Nanobody design against the Thermodesulfobium peptidase S24 and S26 domain protein

Target, the peptidase S24 and S26 domain protein from Thermodesulfobium: MQRTGFPSPARNYEKLDLDFNKLLIDSPSSTFFFKTKRDYKELGLKNGDIIIVDRSKNPKKSVLSVVLLDGRLTIKDTSDIKPETEIFGKITYVIRKL

Starting nanobody, numbered sequentially along the chain: QVQLVESGGGLVQAGGSLRLSCAVSGRLFSNTYVGWFRQAPGKEREFVATIHWSKGSTLYADSVKGRFTISRDTAKNMVFLQMNSLKIEDTALYYCAVDTNEDLFNEYLPLLYDYWGQGTQVTVSS

Computed backbone of the complex, before any changes:
Amino acid sequence: MQRTGFPSPARNYEKLDLDFNKLLIDSPSSTFFFKTKRDYKELGLKNGDIIIVDRSKNPKKSVLSVVLLDGRLTIKDTSDIKPETEIFGKITYVIRKL
Amino acid sequence: QVQLVESGGGLVQAGGSLRLSCAVSGRLFSNTYVGWFRQAPGKEREFVATIHWSKGSTLYADSVKGRFTISRDTAKNMVFLQMNSLKIEDTALYYCAVDTNEDLFNEYLPLLYDYWGQGTQVTVSS
């Protein structure tokens, strides 16, 4: 007898070892979480996003980072900042609830 | 600009209660957090509680959860910290602080709070 129907989603996920701390955090002592308070349309971020920031990483390329501008933390692509701008840390993940 | 004045600190026996007040001078907009931090001698300033000004949602440090309650009165521009079941380790200088960052927030980080009061001393005796 041939079964008809969809594969069980639970069977596909039984092998997943999902530990979000291990997945998302390389260095706990240098990792920070922030929530965005506004949209960053050019950067693809929306108000309420959770960003994960690692201060131990040195962003050498065009990446999203938390930076200090005019005494305030904000989000920039490092290609859009002056070389002397203080970088708080690299954004490694964005988490969005739909 | 915002100015903060804390009051209500004092000496209290362990197991007792105190209510701290923070009077905020200036305008607080809807997406602002007002928080309480504390600093014991020889220790770093630590997070206690915060409240979202417009939503009224709250967050507490684990060490005070269930014993402390933060609240606000938007009409009087005030924030309160009701401290119950006080312990000797609650002894500290308590600060009120305001976050005005428009871009991002983390409730636990003093760096994100732009304005601070001078603090009110809470001393818990055995």

All structures and outcomes here were computed, and none was confirmed by experiment.

The first candidate changed phenylalanine 29 to serine, asparagine 31 to threonine and glutamate 102 to proline, and it ranked better than the start. In CDR1, position 29 had no stable target contact either way, while Thr31 kept the backbone hydrogen bond to target Lys37 but lost the packing against it. In CDR3, Pro102 only grazed the target, as glutamate had, and Leu104 gained contact with target Thr36. Proline may have stiffened the loop, though no replacement was tested alone. This became the reference, the design on which further candidates were built.

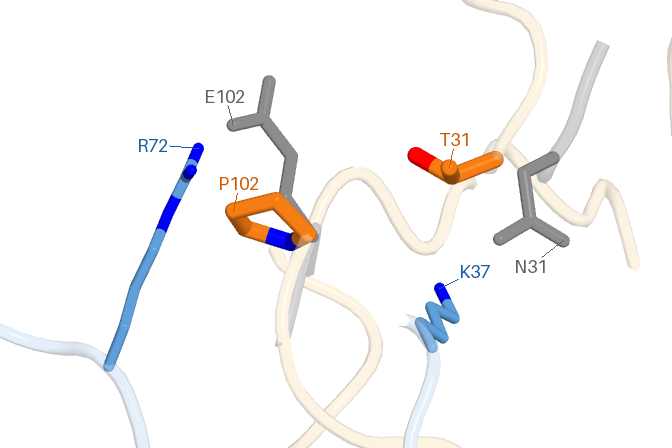
Glutamate 102 to proline and asparagine 31 to threonine near target Lys37 and Arg72, with old side chains gray, new ones orange and target residues blue. In every panel, a dashed line is a polar contact in that particular model; the discussion ignores those that don't recur across predictions.

Changing aspartate 103 to serine and leucine 104 to aspartate was predicted to weaken binding greatly. The candidate had no reliable docking position. In the reference, Asp103 formed a salt bridge with target Arg38 and hydrogen bonds with Lys37, Tyr40 and Thr74, while Leu104 nestled among target Phe34, Thr36, Val66, Leu73, Thr74 and Ile75. Losing the salt bridge and putting a charge in a largely hydrophobic pocket could both have been costly.

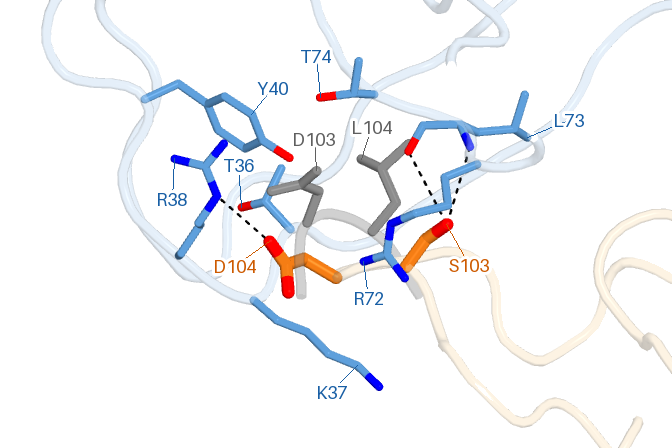
Leucine 104 to aspartate and aspartate 103 to serine, with target Lys37, Arg38, Leu73 and Thr74.

Aspartate 103 to tryptophan with asparagine 106 to leucine ranked far worse. Asn106 had hydrogen-bonded to the backbone of target Phe33 and rested on Phe34. Now the nanobody docked differently, with Trp103 against target Phe33, Lys35 and Ile50, and Leu106 in much of the pocket Leu104 had filled. The new hydrophobic contacts apparently could not make up for the lost polar ones.

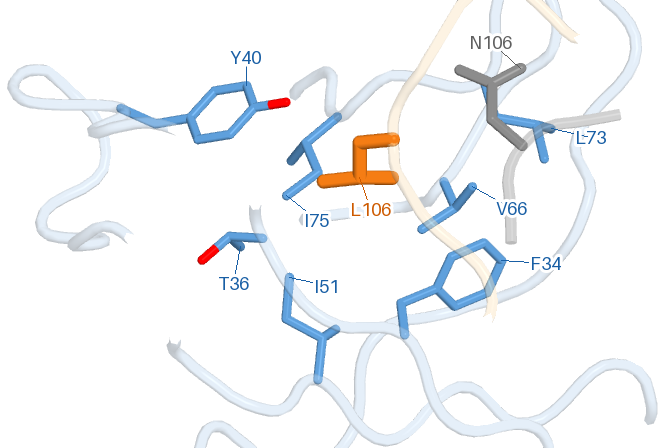
Asparagine 106 to leucine, with the old binder overlaid on the new pose, near target Phe34, Val66, Leu73 and Ile75.

A candidate with tyrosine 33 to lysine and leucine 111 to tyrosine underperformed heavily in silico. Tyr33 in CDR1 had lain against target Lys37, whereas Lys33 found no lasting partner and may have been repelled by the like charge. Leu111 in CDR3 had bridged target Leu73 and Phe88, but the bulkier tyrosine kept only Phe88.

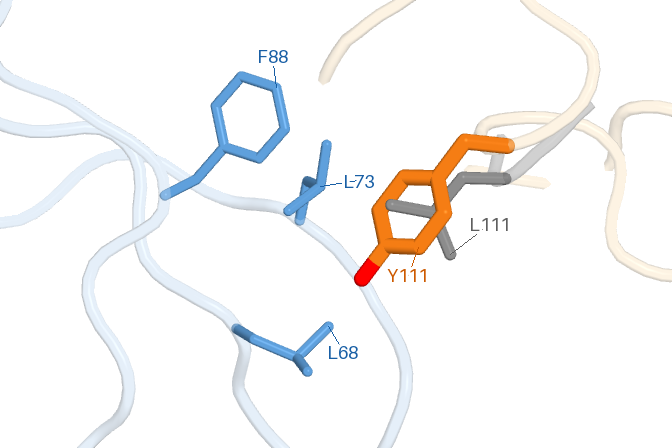
Leucine 111 to tyrosine beside target Leu68, Leu73 and Phe88.

Leucine 104 to phenylalanine, asparagine 106 to aspartate and leucine 112 to serine together ranked far worse. No dependable pose emerged. The ring may have crowded the Leu104 pocket, Asp106 lacked an amide to donate a hydrogen bond to the target backbone, and serine removed the leucine that had covered target Phe34 and Leu73. These effects could not be separated.

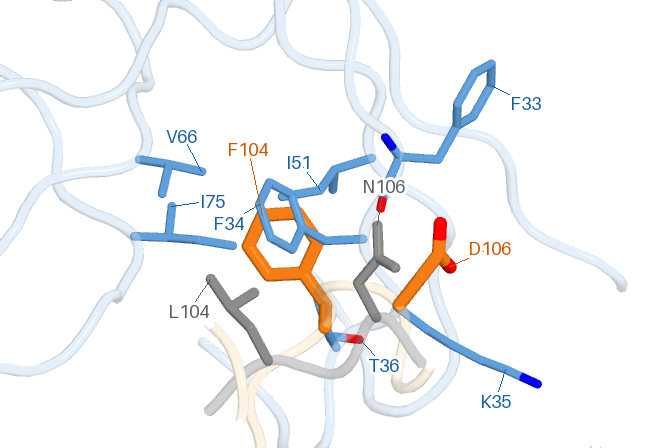
Leucine 104 to phenylalanine and asparagine 106 to aspartate, overlaid on the reference pose, near target Phe33, Phe34, Val66 and Ile75.

Predicted binding weakened with asparagine 101 to aspartate, proline 102 to threonine and aspartate 114 to threonine. Asn101 had hydrogen-bonded to target Lys37 and the Leu73 backbone, while Asp101 made a backbone hydrogen bond to Arg72 instead. Thr102 gained a hydrogen bond to target Lys37, but target Arg72 lost its salt bridge with binder position 114 and a hydrogen bond from Thr100. The rearranged polar network was probably a poorer fit.

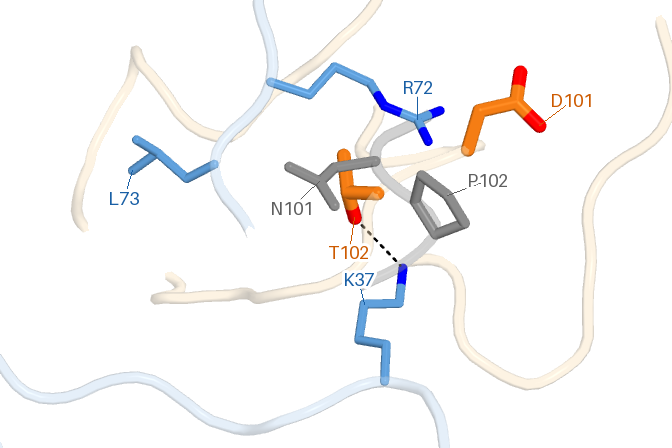
Asparagine 101 to aspartate and proline 102 to threonine, with target Lys37, Arg72 and Leu73.

Leucine 112 to alanine, on its own, outperformed the reference in silico. The leucine had sat on target Phe34 and Leu73, and alanine merely brushed Leu73. Thr31 gained packing against target Lys37, while Tyr33 and Leu104 lost some of theirs. The contacts did not explain the gain, although a smaller side chain may have eased crowding in CDR3. The reference now included Ala112.

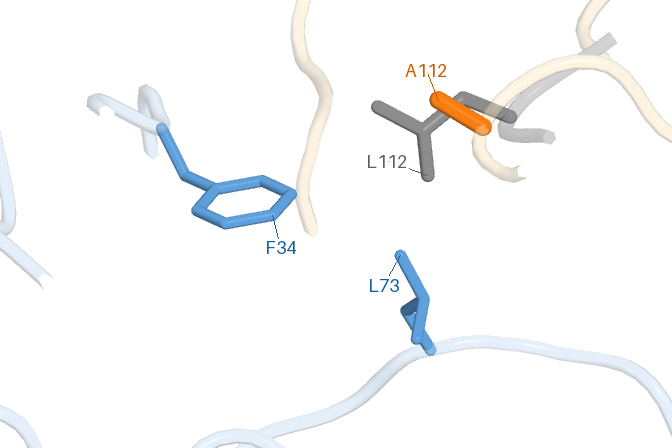
Leucine 112 to alanine beside target Phe34 and Leu73.

The combination of threonine 100 to serine, aspartate 103 to asparagine and leucine 109 to proline ranked far worse. Its placement on the target was uncertain. Serine could in principle have kept the hydrogen bond to target Arg72, but Asn103 had no charge to pair with Arg38. Proline also removed the leucine lying across target Phe32, Phe34 and Phe88, and may have distorted the loop.

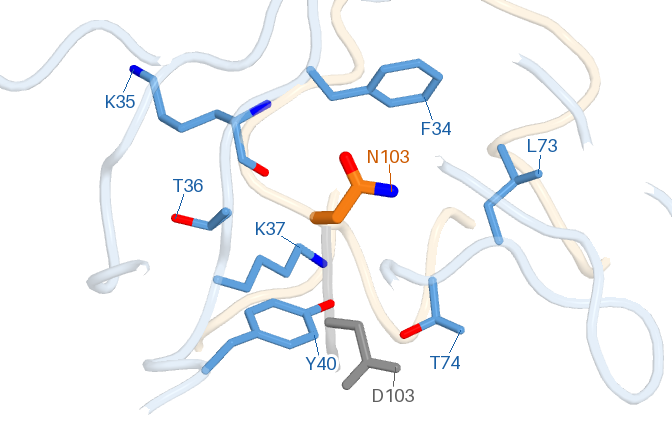
Aspartate 103 to asparagine, overlaid on the reference pose, near target Lys37, Tyr40 and Thr74.

Threonine 31 to asparagine, leucine 109 to phenylalanine and leucine 111 to glutamate were together predicted to weaken binding sharply. Asn31 and Phe109 kept the contacts of the residues they replaced. Glu111, however, left target Phe88 and scarcely reached Leu73, making a charge on this hydrophobic patch the likeliest cause.

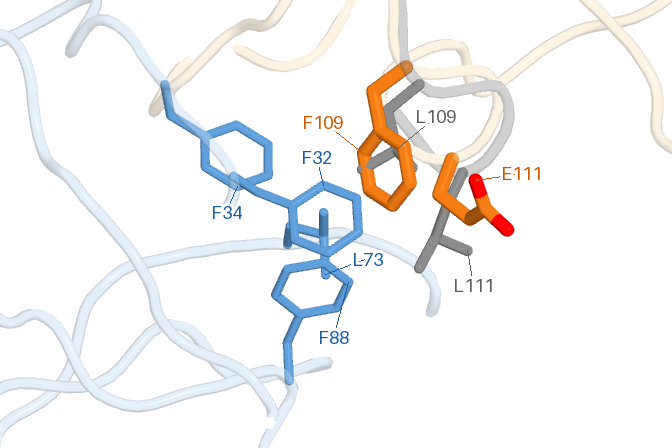
Leucine 109 to phenylalanine and leucine 111 to glutamate, with target Phe32, Phe34, Leu73 and Phe88.

With asparagine 101 to threonine and proline 102 to glutamate, the design underperformed in silico. Thr101 kept its backbone hydrogen bond to target Lys37 and leaned on Arg72, but lost the bond to the Leu73 backbone, perhaps because threonine was too short. Thr100 also let go of target Arg72, and Glu102 formed no salt bridge despite the basic residues nearby.

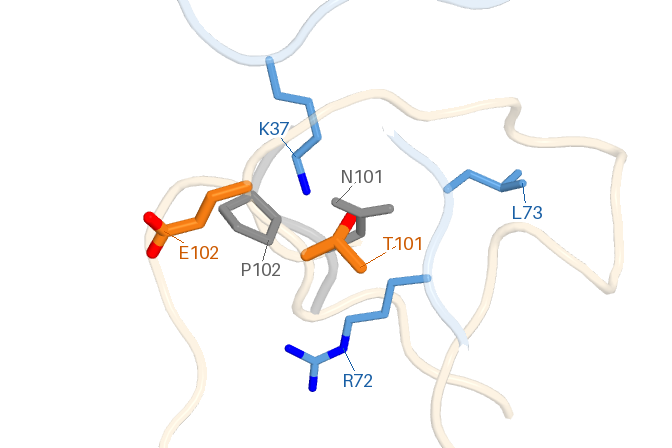
Asparagine 101 to threonine and proline 102 to glutamate near target Lys37, Arg72 and Leu73.

Another candidate combined threonine 31 to glycine, asparagine 101 to aspartate and asparagine 106 to aspartate, and ranked far worse. It gave no trustworthy pose. Both asparagines had hydrogen-bonded to the target backbone, at Leu73 and Phe33, and carboxylates would be poor partners for backbone carbonyls. Glycine also removed the side chain beside target Lys37.

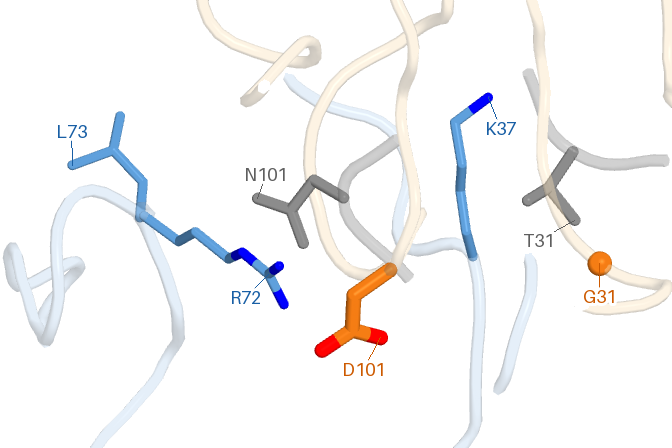
Asparagine 101 to aspartate and threonine 31 to glycine, with target Lys37, Arg72 and Leu73.

The single replacement of leucine 109 to asparagine caused a large drop in predicted binding. Where leucine had spanned target Phe32, Phe34 and Phe88, asparagine only skimmed Phe32, and Leu111 lost target Leu73 as well. This aromatic cluster seemed to need a hydrophobic partner.

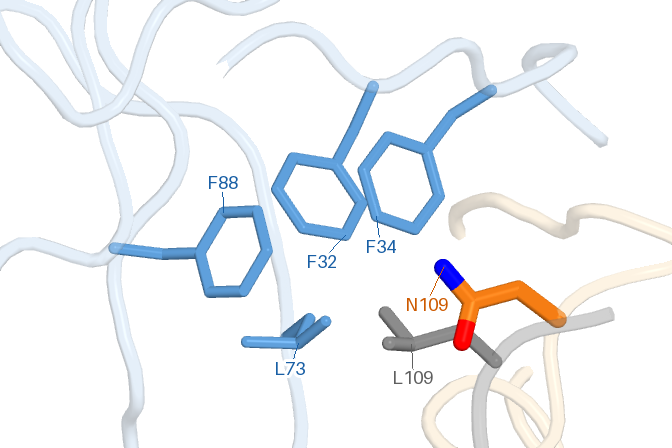
Leucine 109 to asparagine beside target Phe32, Phe34, Leu73 and Phe88.

Threonine 100 to serine, proline 102 to glutamate and alanine 112 to leucine ranked far worse as a set. Ser100 still hydrogen-bonded to target Arg72, and Glu102 stayed peripheral. Leu112 returned to target Phe34 and Leu73, while Leu109 lost Phe88, consistent with crowding. Positions 102 and 112 had both reverted to their starting residues, but the contacts hardly accounted for so large a decline.

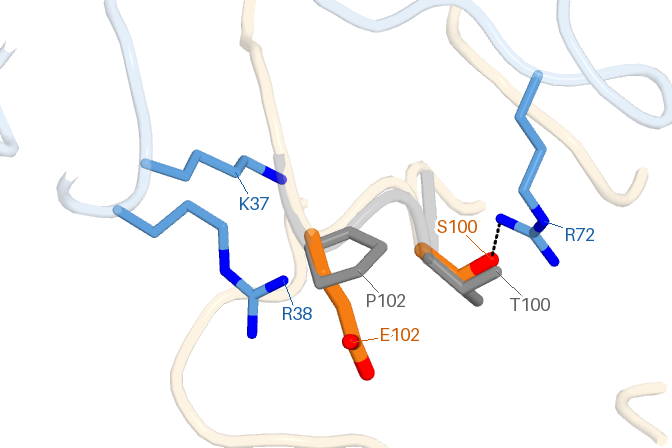
Proline 102 to glutamate and threonine 100 to serine near target Lys37, Arg38 and Arg72.

A candidate carrying asparagine 101 to glutamine, leucine 104 to asparagine and leucine 111 to glycine underperformed by a wide margin in silico. It could not be docked with confidence. Stripping hydrophobic side chains from both the pocket at target Phe34 and Ile75 and the patch at Leu73 and Phe88 probably mattered, and the longer amide at 101 may have added to the loss.

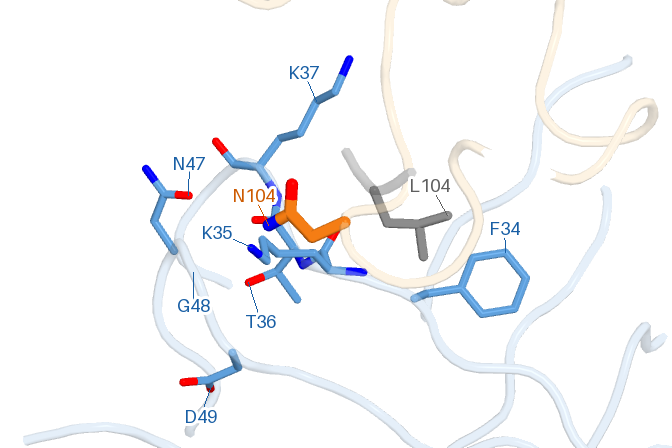
Leucine 104 to asparagine, overlaid on the reference pose, near target Phe34, Lys35, Thr36 and Lys37.

Aspartate 99 to asparagine left predicted binding essentially unchanged. This CDR3 residue lost its salt bridge with target Lys37, while Pro102 gained packing on target Arg72 and Leu104 on Thr36 and Val66. The salt bridge either contributed little or was offset by these shifts. The reference kept Asp99.

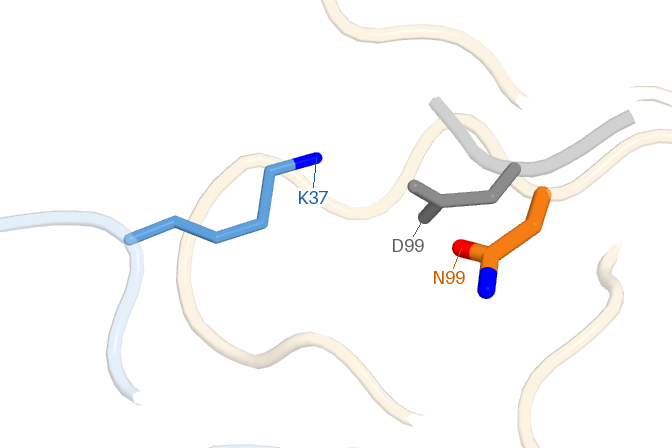
Aspartate 99 to asparagine beside target Lys37.

Leucine 111 to glutamine ranked worse. The glutamine lost target Phe88 and made only glancing contact with Arg55 and Leu73. Made alone, this replacement supported the idea that the patch preferred leucine to even an uncharged polar side chain.

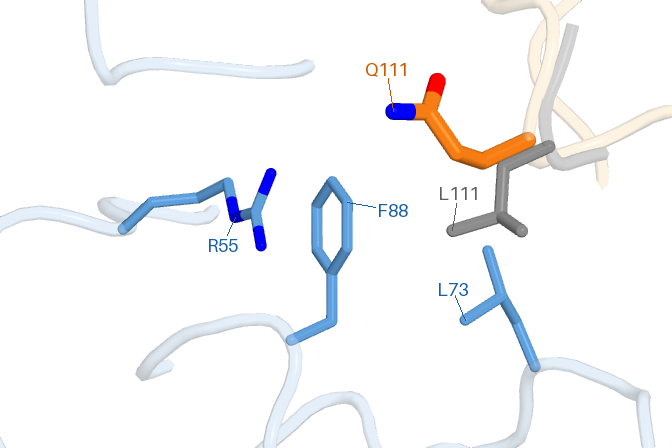
Leucine 111 to glutamine, with target Arg55, Leu73 and Phe88.

Threonine 58 to alanine together with glutamate 107 to glutamine was predicted to strengthen binding. Neither position, in CDR2 and CDR3 respectively, held a stable target contact before or after. Elsewhere, Tyr33, Asn101 and Leu104 gained packing on target Lys37, Arg72 and Thr36 respectively, while Thr31 lost its packing on Lys37. Any benefit was presumably indirect, and both replacements were kept.

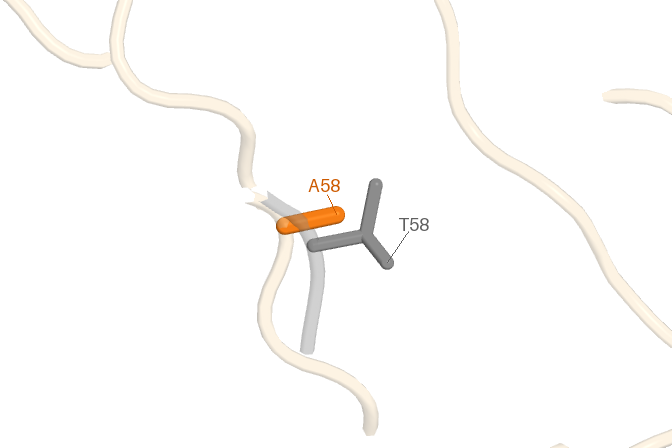
Threonine 58 to alanine, with no target residue close enough to be drawn.

That candidate was the best overall, ranking far better than the start with a confidently predicted interface. It differed from the start by Ser29, Thr31, Ala58, Pro102, Gln107 and Ala112.

Final sequence: QVQLVESGGGLVQAGGSLRLSCAVSGRLSSTTYVGWFRQAPGKEREFVATIHWSKGSALYADSVKGRFTISRDTAKNMVFLQMNSLKIEDTALYYCAVDTNPDLFNQYLPLAYDYWGQGTQVTVSS

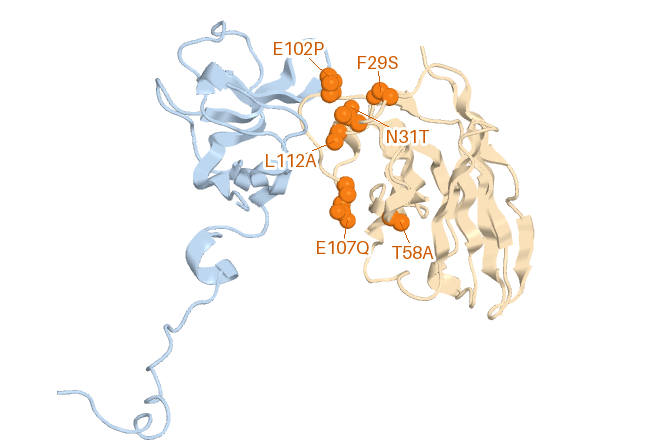
The final complex, with the target pale blue, the binder pale orange and side chains that differ from the start as orange spheres.

The predictions favored a CDR3 that covered the target's hydrophobic strands: binder Leu104 in the pocket around target Phe34, Val66 and Ile75, Leu109 on the phenylalanine cluster, and Leu111 across Leu73 and Phe88. Single replacements supported the need for hydrophobic side chains at 109 and 111, whereas 104 was only changed in combination. Alanine was preferred to leucine at 112.

Around that core, the favored designs kept Asp103 and Asp114 opposite target Arg38 and Arg72, and Asn101, Asn106 and the main chain of Phe105 hydrogen-bonded to the target backbone, though none of these was tested alone. The charge at binder position 99 appeared dispensable. The predictions argued against polar or charged replacements of the core leucines and, less certainly, against aromatic bulk in their place or the loss of Asp103 or either asparagine. The gains came from peripheral replacements that left this core intact.